# Designing a minibinder against an acidic, tyrosine-studded site on a DUF7716 domain

The target is a DUF7716 domain-containing protein from Gammaproteobacteria, and the site on it poses a mixed chemical problem. It is crowded with aspartates and glutamates, which call for positive charge, but tyrosines and a few greasy side chains sit among them and call for flat or nonpolar contact. A binder has to answer both demands at once. Everything below, structures and outcomes alike, is computed by a model; nothing has been measured.

Target sequence: MSNLEFEKPYTLEQLVRLLADGVKAASDFCVYTDEYELTGIPSLTCYLAGYPEIDDDDEELYPAFVRENNLELFFYGDQLEDVVRNALTQKANASASEIIDGINWYIKSDTFIDLA

Starting design: MLRLRVPAQRLEVRLGPAAFPDPRIVRVDIIQGGQRLRAIATLELVRDGDDVLAVHLTIDADGETRHVVIPLAELEPDERERLREWLRRNFARR

A model of the two together, with the target as the first chain:
Amino acid sequence: MSNLEFEKPYTLEQLVRLLADGVKAASDFCVYTDEYELTGIPSLTCYLAGYPEIDDDDEELYPAFVRENNLELFFYGDQLEDVVRNALTQKANASASEIIDGINWYIKSDTFIDLA
Amino acid sequence: MLRLRVPAQRLEVRLGPAAFPDPRIVRVDIIQGGQRLRAIATLELVRDGDDVLAVHLTIDADGETRHVVIPLAELEPDERERLREWLRRNFARR
């Protein structure tokens, strides 16, 4: 079994390691957390679920799992994959900690981090 | 993602850098008319001299090419300034 699973708890560190190893989900996903403050730490609990749907008023309707568990949108899956891939392109042996630094930089700046 | 609302077009665009060598290639999430389009786009600046007037997004999806123009003048002032800063960080740096 090597697919990322929906509605399963991962730590951010586990998720980052799986993404760095090229593990994919079966479908497009977003990452949701149980924390109100959206800061990436290795122990952060993350869940995969679908993208919010758009209603007739152009408002987002979050998946039932997200609403029922009071989760917050953390990242679009494709953007998170981009952050991981960017870090590894700069430093092939980037640690989970360095990749999470890239995540936090992206949250703050909407840019990719420069790894030294 | 940088969030840009264009009320005159009933349009919301969210954009961010993509992990490609060409910095003009961006990820976009476009919300309009009760629909979401997520895509890779090529970003170009529309200029009058040194002034950036708009961002032009070219999107190839489902065998069609679509064009989305985001005039800076149609953005709220705070979103306009965030877009200018984002462009300095991500697009103009070569």

The starting design is a 94-residue minibinder. Its strands carry four arginines, R14, R27, R36 and R38, that pair with the target's D28, E60, D78 and D82. Around them, M1, P17 and I31 supply nonpolar contact, while W86 and R89 reach the target's 110–111 loop from a helix. Each variant below is compared with the baseline, meaning the best design so far.

1. The first variant carries P17Y->no other change at that site, paired with a second mutation on strand 3: P17->Y/D29->F. P17, in a loop, packs against the target's Y106, D110 and F112; D29 hydrogen-bonds to the target's Y76 and packs on it. The pair is predicted to be very harmful, and the baseline stays. Neither new side chain settles into a trustworthy position, so the model cannot say which mutation does the damage.

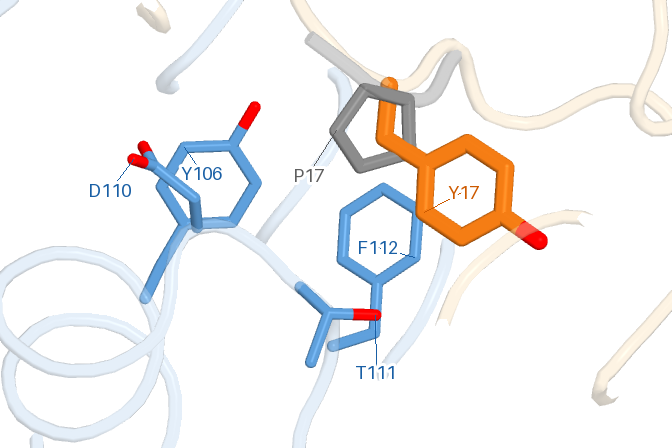
Close-up of P17->Y near the target's Y106, D110, T111 and F112, with the old side chain in gray, the new one in orange and the target's residues in blue. Throughout, dashed lines are the polar contacts of just the one model drawn; the description keeps to bonds found in a majority of the models.

2. The next variant is R10->N/Q35->R. Both positions lie on strands at the edge of the contact: R10 grazes the target's D58, and Q35 grazes I54. A large predicted loss follows, and neither mutation is kept. The new residues have no reliable placement. R10->N removes a positive charge near an aspartate, which may contribute, but Q35->R changes at the same time.

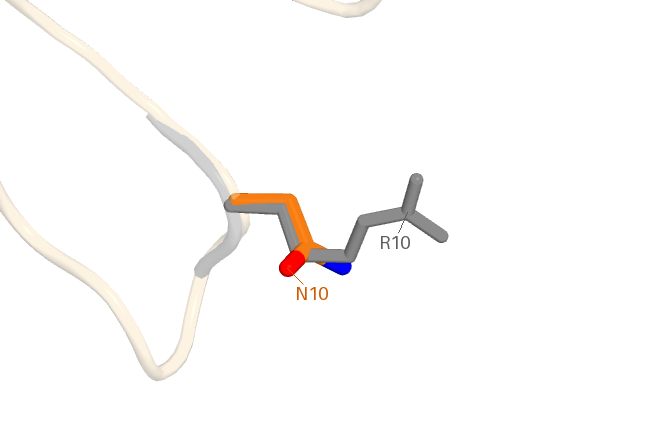
Close-up of R10->N, laid onto the earlier design's pose, with no target residue close enough to be drawn.

3. Here the mutations are M1->Y/G34->V, both in loops. M1 packs on the target's Y76 and Q79, and its backbone hydrogen-bonds to D110. G34 uses its own backbone to hydrogen-bond to D58. The variant is expected to hurt badly, so the baseline is unchanged. The model loses its hold on both contacts; valine's added bulk where glycine had none is one possible reason.

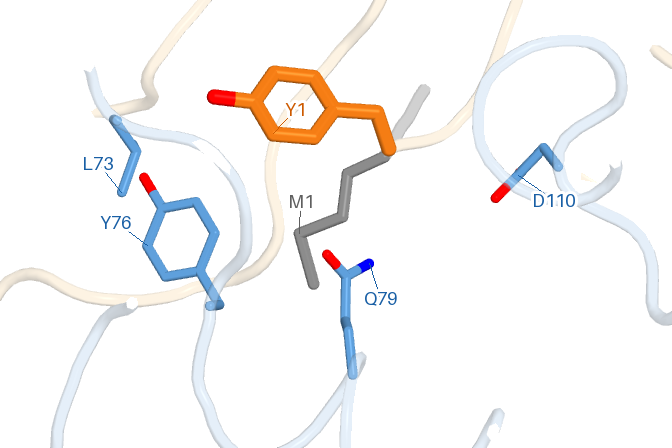
Close-up of M1->Y near the target's L73, Y76, Q79 and D110.

4. This variant combines P17->G/R36->N. P17 still packs on the target's Y106, D110 and F112. R36, on strand 4, does more: it pairs with E60, hydrogen-bonds to Y76 and to the backbone of P52, and packs on I54. Together the mutations bring a severe predicted loss and are dropped. No dependable contacts replace the old ones. Asparagine is shorter than arginine and uncharged, so it probably cannot cover the same ground.

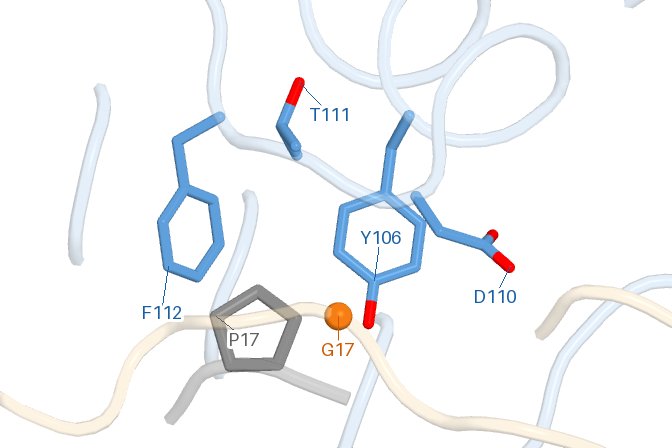
Close-up of P17->G near the target's Y106, D110, T111 and F112.

5. D29->F returns, now with a different partner: L2->K/D29->F. L2, on strand 1, only brushes the target's D110, while D29 holds Y76 by a hydrogen bond and packing. The result is a predicted loss, plain but not extreme, and the baseline stands. K2 does gain a salt bridge to D110, and F29 packs on Y51 and Y76. Elsewhere, R14 adds packing on Y76, but I31 loses D58, and R36 loses both the P52 backbone and I54. The likely cost is polar: phenylalanine cannot replace the hydrogen bond to Y76.

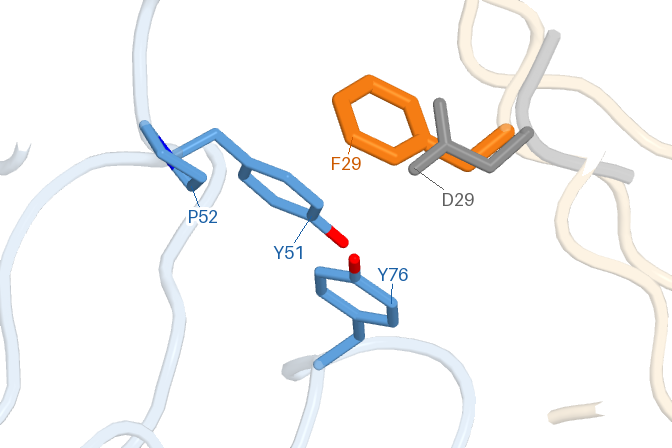
Close-up of D29->F near the target's Y51, P52 and Y76.

6. Strand 4 takes both mutations in Q35->N/R38->L. Q35 makes slight contact with the target's I54. R38 forms salt bridges with D28 and D78, and packs on and hydrogen-bonds to Y51. The variant is predicted to be highly harmful and goes no further. Its new side chains cannot be placed with confidence. Leucine has no charge to offer two aspartates, which is a reasonable suspect.

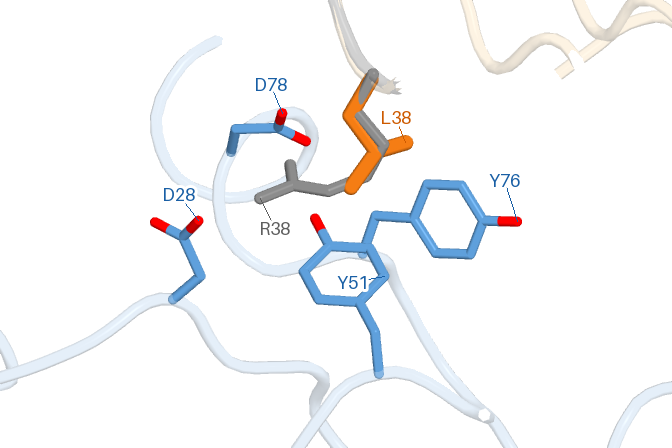
Close-up of R38->L, laid onto the earlier design's pose, near the target's D28, Y51, Y76 and D78.

7. Two glutamines become positively charged in Q32->K/Q35->R. At the start, Q32 lightly touches the target's D58 and Q35 lightly touches I54. Another large predicted loss results, leaving the baseline as it was. The interface is no longer modelled with confidence, and the contacts do not explain why. Extra positive charge near an acidic site is evidently no guarantee of a predicted gain.

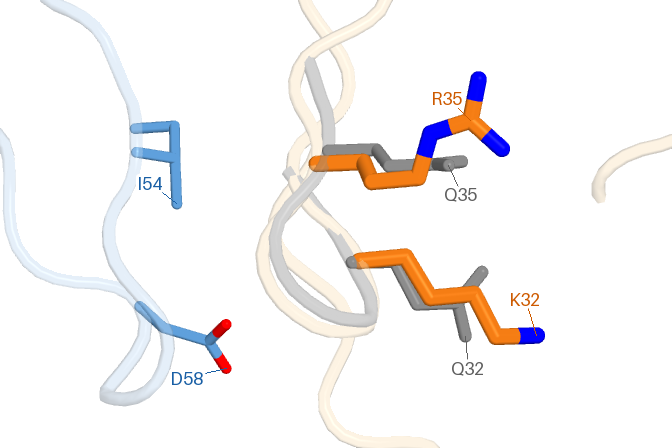
Close-up of Q35->R and Q32->K near the target's I54 and D58.

8. The mutations D60->E/N90->S are mild ones. D60, on strand 5, has no steady contact with the target; N90, on the helix, skims D110 and T111. This variant is expected to help, and both mutations carry forward into a new baseline. S90 keeps only a light touch on T111. Elsewhere, the backbone of A18 hydrogen-bonds to the target's R85, and F20 packs on N86 and Q90, while A19 and R27 lose packing on D82 and R36 loses its bond to Y76. These mixed changes do not account for the gain.

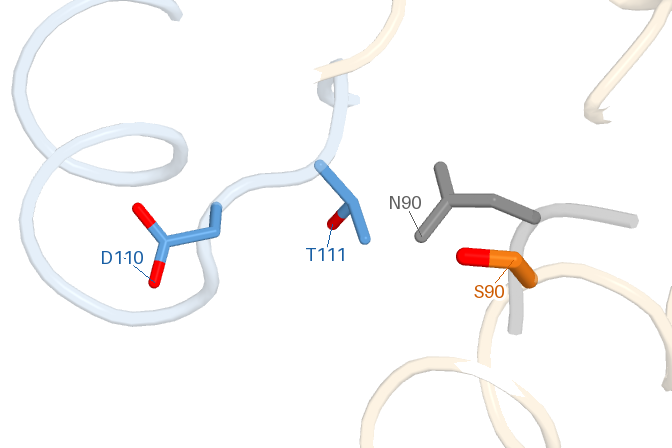
Close-up of N90->S near the target's D110 and T111.

9. Histidine enters twice in R14->H/G34->H. R14, on strand 2, forms a salt bridge with the target's E60 and a hydrogen bond to Y76; G34 offers its backbone to D58. The predicted loss is steep, and the baseline holds. Neither histidine finds a settled position. Histidine is usually mostly neutral, so it is likely a weaker partner for E60 than arginine.

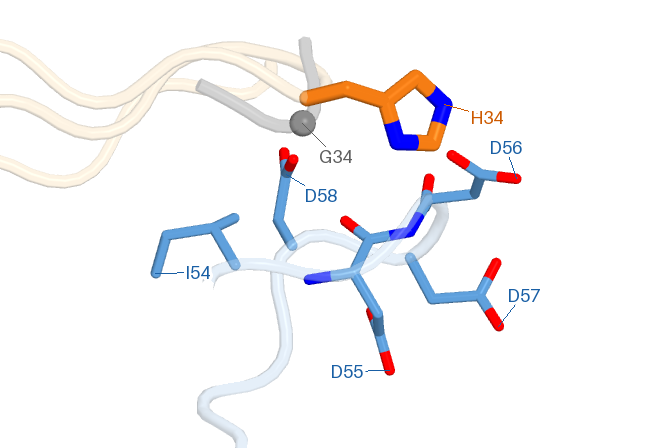
Close-up of G34->H, laid onto the earlier design's pose, near the target's I54, D55, D56, D57 and D58.

10. Two arginines change in R27->L/R38->K. R27 pairs with the target's D78 and D82, though it also sits near the like-charged R85. In this baseline, R38 pairs with D78, packs on Y51 and Y76, and hydrogen-bonds to Y51. The outcome is a heavy predicted loss, and both arginines stay. The new contacts cannot be read reliably. R27->L removes a charge that faces two aspartates, a plausible cause, though the lysine at 38 may share the blame.

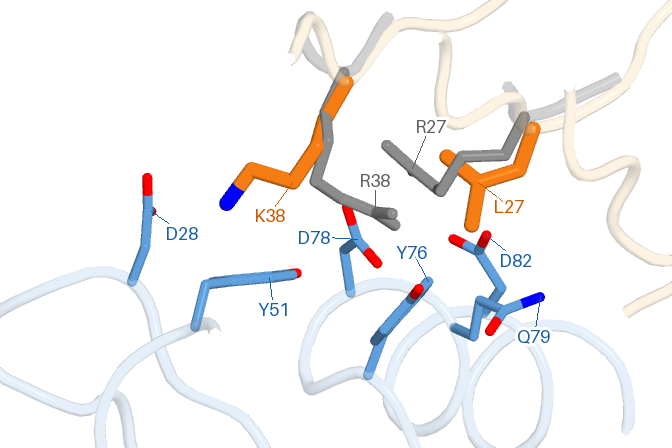
Close-up of R38->K and R27->L, laid onto the earlier design's pose, near the target's D28, Y51, Y76, D78, Q79 and D82.

11. Next comes G33->R/R36->M. G33, in the loop beside G34, hydrogen-bonds to the target's D58 through its backbone. R36 pairs with E60, hydrogen-bonds to the backbone of P52, and packs on Y51 and I54. The pair is predicted to be strongly harmful, and is set aside. Nothing at either position is placed with certainty. Methionine can offer nonpolar contact but no charge for E60, which may be the missing piece.

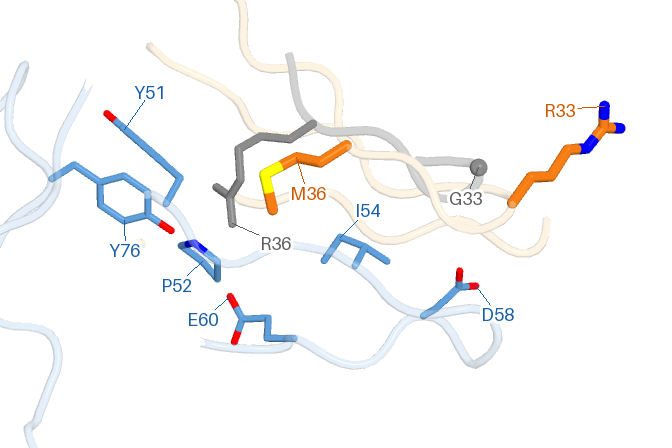
Close-up of R36->M and G33->R near the target's Y51, P52, I54, D58, E60 and Y76.

12. Both positions in R24->N/R88->E lie off the interface: R24 in a loop and R88 on the helix, neither with a steady contact to the target. A predicted gain follows, and the pair joins the baseline. The new residues make no steady contact either. R36 regains its hydrogen bond to the target's Y76, while F20 gives up packing on F112. That exchange is too small to explain the result.

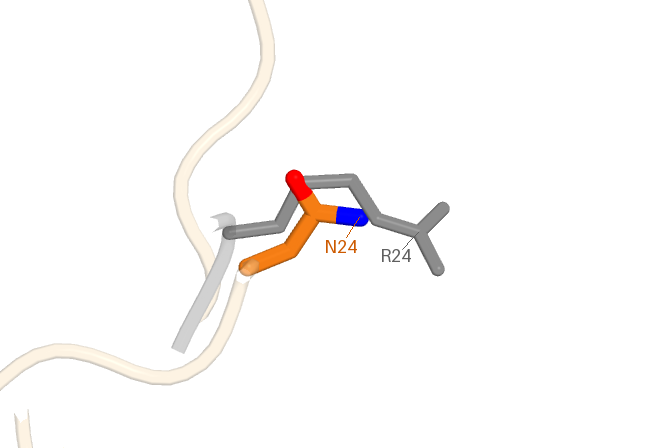
Close-up of R24->N, with no target residue close enough to be drawn.

13. R14->Q/D29->P strikes two strand residues that share a target tyrosine. R14 pairs with the target's E60 and hydrogen-bonds to Y76; D29 hydrogen-bonds to Y76 and packs on it. The variant is expected to hurt severely, and the baseline remains. The model commits to no contacts for Q14 or P29. Glutamine is polar but uncharged, so the salt bridge to E60 is necessarily gone, and proline has no polar side chain for Y76.

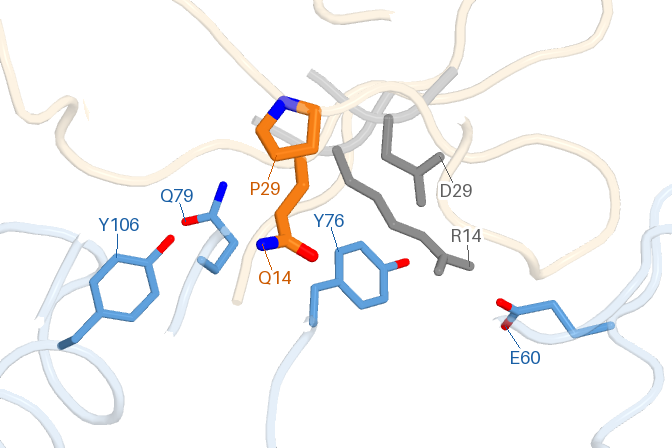
Close-up of R14->Q and D29->P, laid onto the earlier design's pose, near the target's E60, Y76, Q79 and Y106.

14. Strand 2 changes at neighboring positions in L15->I/G16->Y. L15 has no steady target contact, and G16 barely meets Y106. The pair is predicted to be helpful and is carried forward. Y16 now packs on the target's Y76, D78 and Q79 and hydrogen-bonds to D78, while I15 lightly touches D110. R10 also gains a salt bridge with D58 and a hydrogen bond to the backbone of D56. W86 shifts its bond from the backbone of D110 to the side chain, and P17 loses T111. A large aromatic side chain with a polar group plausibly suits this mixed patch, though L15->I is not tested separately.

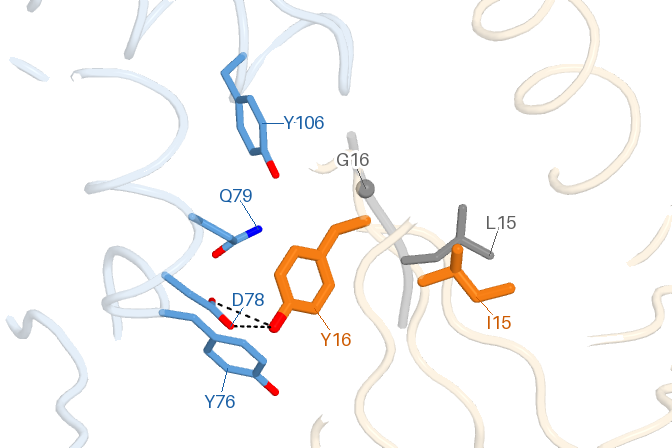
Close-up of G16->Y and L15->I near the target's Y76, D78, Q79 and Y106.

15. The loop mutations are A18->Y/G34->A. A18 lightly touches the target's D82 and F112, and G34 hydrogen-bonds to D58 through its backbone. A large predicted loss leaves the baseline in place. Neither residue is positioned with confidence. Even alanine adds a side chain at 34, which may be unwelcome there, but the bulky Y18 is an equally open suspect.

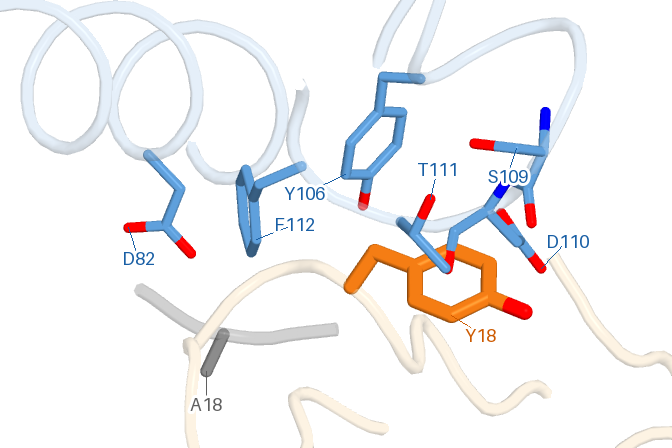
Close-up of A18->Y, laid onto the earlier design's pose, near the target's D82, Y106, S109, D110, T111 and F112.

16. Two tyrosines go onto strand 4 in Q35->Y/R38->Y. Q35 grazes the target's I54; R38 pairs with D28 and D78 and engages Y51. The variant shows a predicted loss of moderate size and is not adopted. Y38 packs on Y51 and Y76 and hydrogen-bonds to the backbone of P52, and R36 gains contacts with P52 and E53. But Y35 finds no steady contact, R10 loses its bond to the D56 backbone, and G33 and G34 both lose D58. Aromatic packing at 38 probably does not repay the two lost salt bridges.

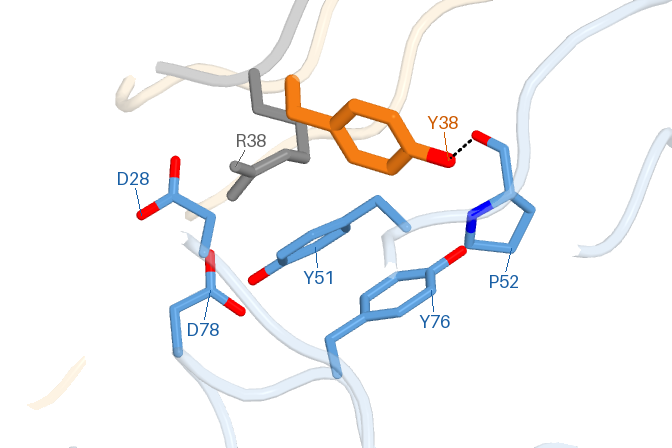
Close-up of R38->Y near the target's D28, Y51, P52, Y76 and D78.

17. This variant is L2->D/A18->Q. L2 lightly touches the target's D110, and A18 lightly touches D82 and F112. It is predicted to be very harmful, so the baseline is kept. No firm contacts emerge for either new residue. An aspartate at 2 places negative charge near D110, and repulsion is a likely contributor.

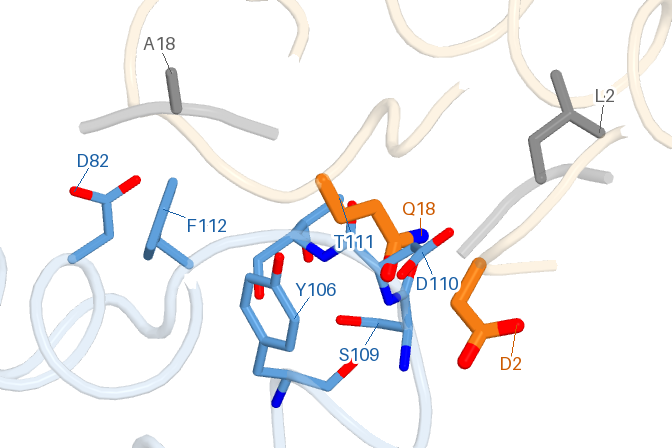
Close-up of A18->Q and L2->D, laid onto the earlier design's pose, near the target's D82, Y106, S109, D110, T111 and F112.

18. The last variant is Y16->R/R38->I. Y16 packs on the target's Y76, D78 and Q79 and hydrogen-bonds to D78; R38 pairs with D28 and D78 and engages Y51. The pair is expected to hurt, though not drastically, and the baseline survives. R16 forms a salt bridge with D78 and still packs on Y76 and Q79, but I38 keeps only Y51. R10 loses D56 and D58, and A19 trades its backbone bond to D82 for packing on R85 and N86. The uncharged isoleucine, which abandons two aspartates, is the likelier weak point.

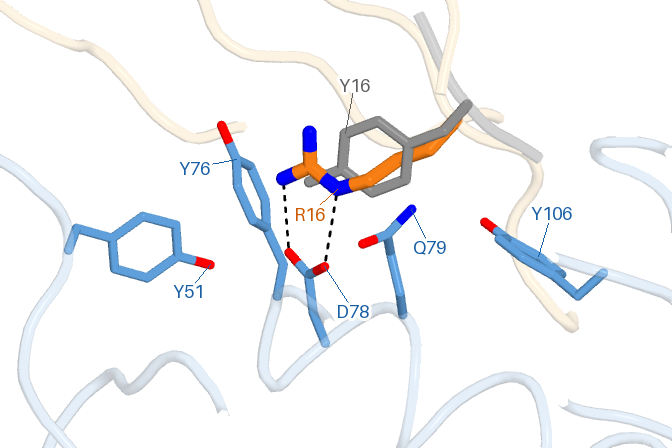
Close-up of Y16->R near the target's Y51, Y76, D78, Q79 and Y106.

The overall best is therefore the design from variant 14, carrying D60->E/N90->S, R24->N/R88->E and L15->I/G16->Y. It is predicted to be far better than the starting design, with a confidently modelled interface.

Final design: MLRLRVPAQRLEVRIYPAAFPDPNIVRVDIIQGGQRLRAIATLELVRDGDDVLAVHLTIEADGETRHVVIPLAELEPDERERLREWLERSFARR

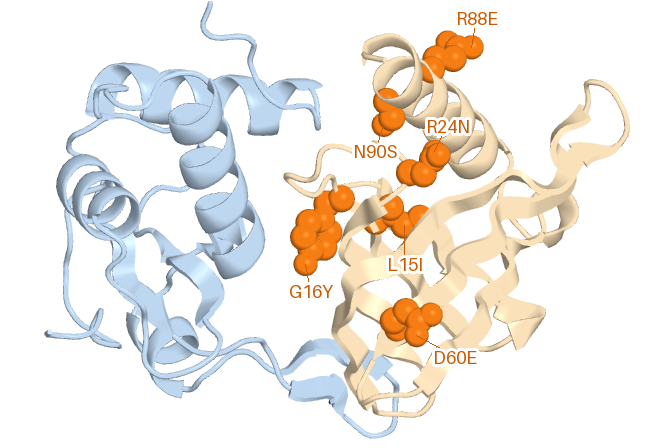
The whole final complex, with the target in pale blue, the binder in pale orange, and the side chains that differ from the start as orange spheres.

What does this target want from a binder? The predictions favor arginines on the central strands, each matched to particular acids: R14 and R36 to the target's E60, R27 to D78 and D82, and R38 to D28 and D78. Every replacement tried at these four positions comes with a predicted loss. Most of them remove the charge; R38->K keeps it but is tested only alongside R27->L, so whether lysine could serve there is open. Since each loss involves a second mutation, the case for any one arginine is strong but not isolated.

Between the charges, the site favors side chains that can meet tyrosine. Y16 covers Y76, D78 and Q79, and D29 is best left as an acid that hydrogen-bonds to Y76: phenylalanine and proline both fare worse in their pairings. M1, P17 and I31 give nonpolar contact, and W86 adds a hydrogen bond to D110. Both replacements of P17 accompany large predicted losses, while I31 and W86 are never varied.

The loop at G33 and G34 appears to want glycine, whose backbone reaches D58. Valine, histidine and alanine at 34, and arginine at 33, all appear in variants with large predicted losses, again never alone.

The things to avoid are uncharged replacements for the core arginines, side chains added at the glycine loop, and negative charge beside D110. Scattering extra positive charge around the edge is no remedy either, as the variants with Q35->R suggest. Finally, D60->E/N90->S and R24->N/R88->E are predicted to help with little or no direct contact, so positions away from the interface deserve testing even when the reason for a gain stays unclear.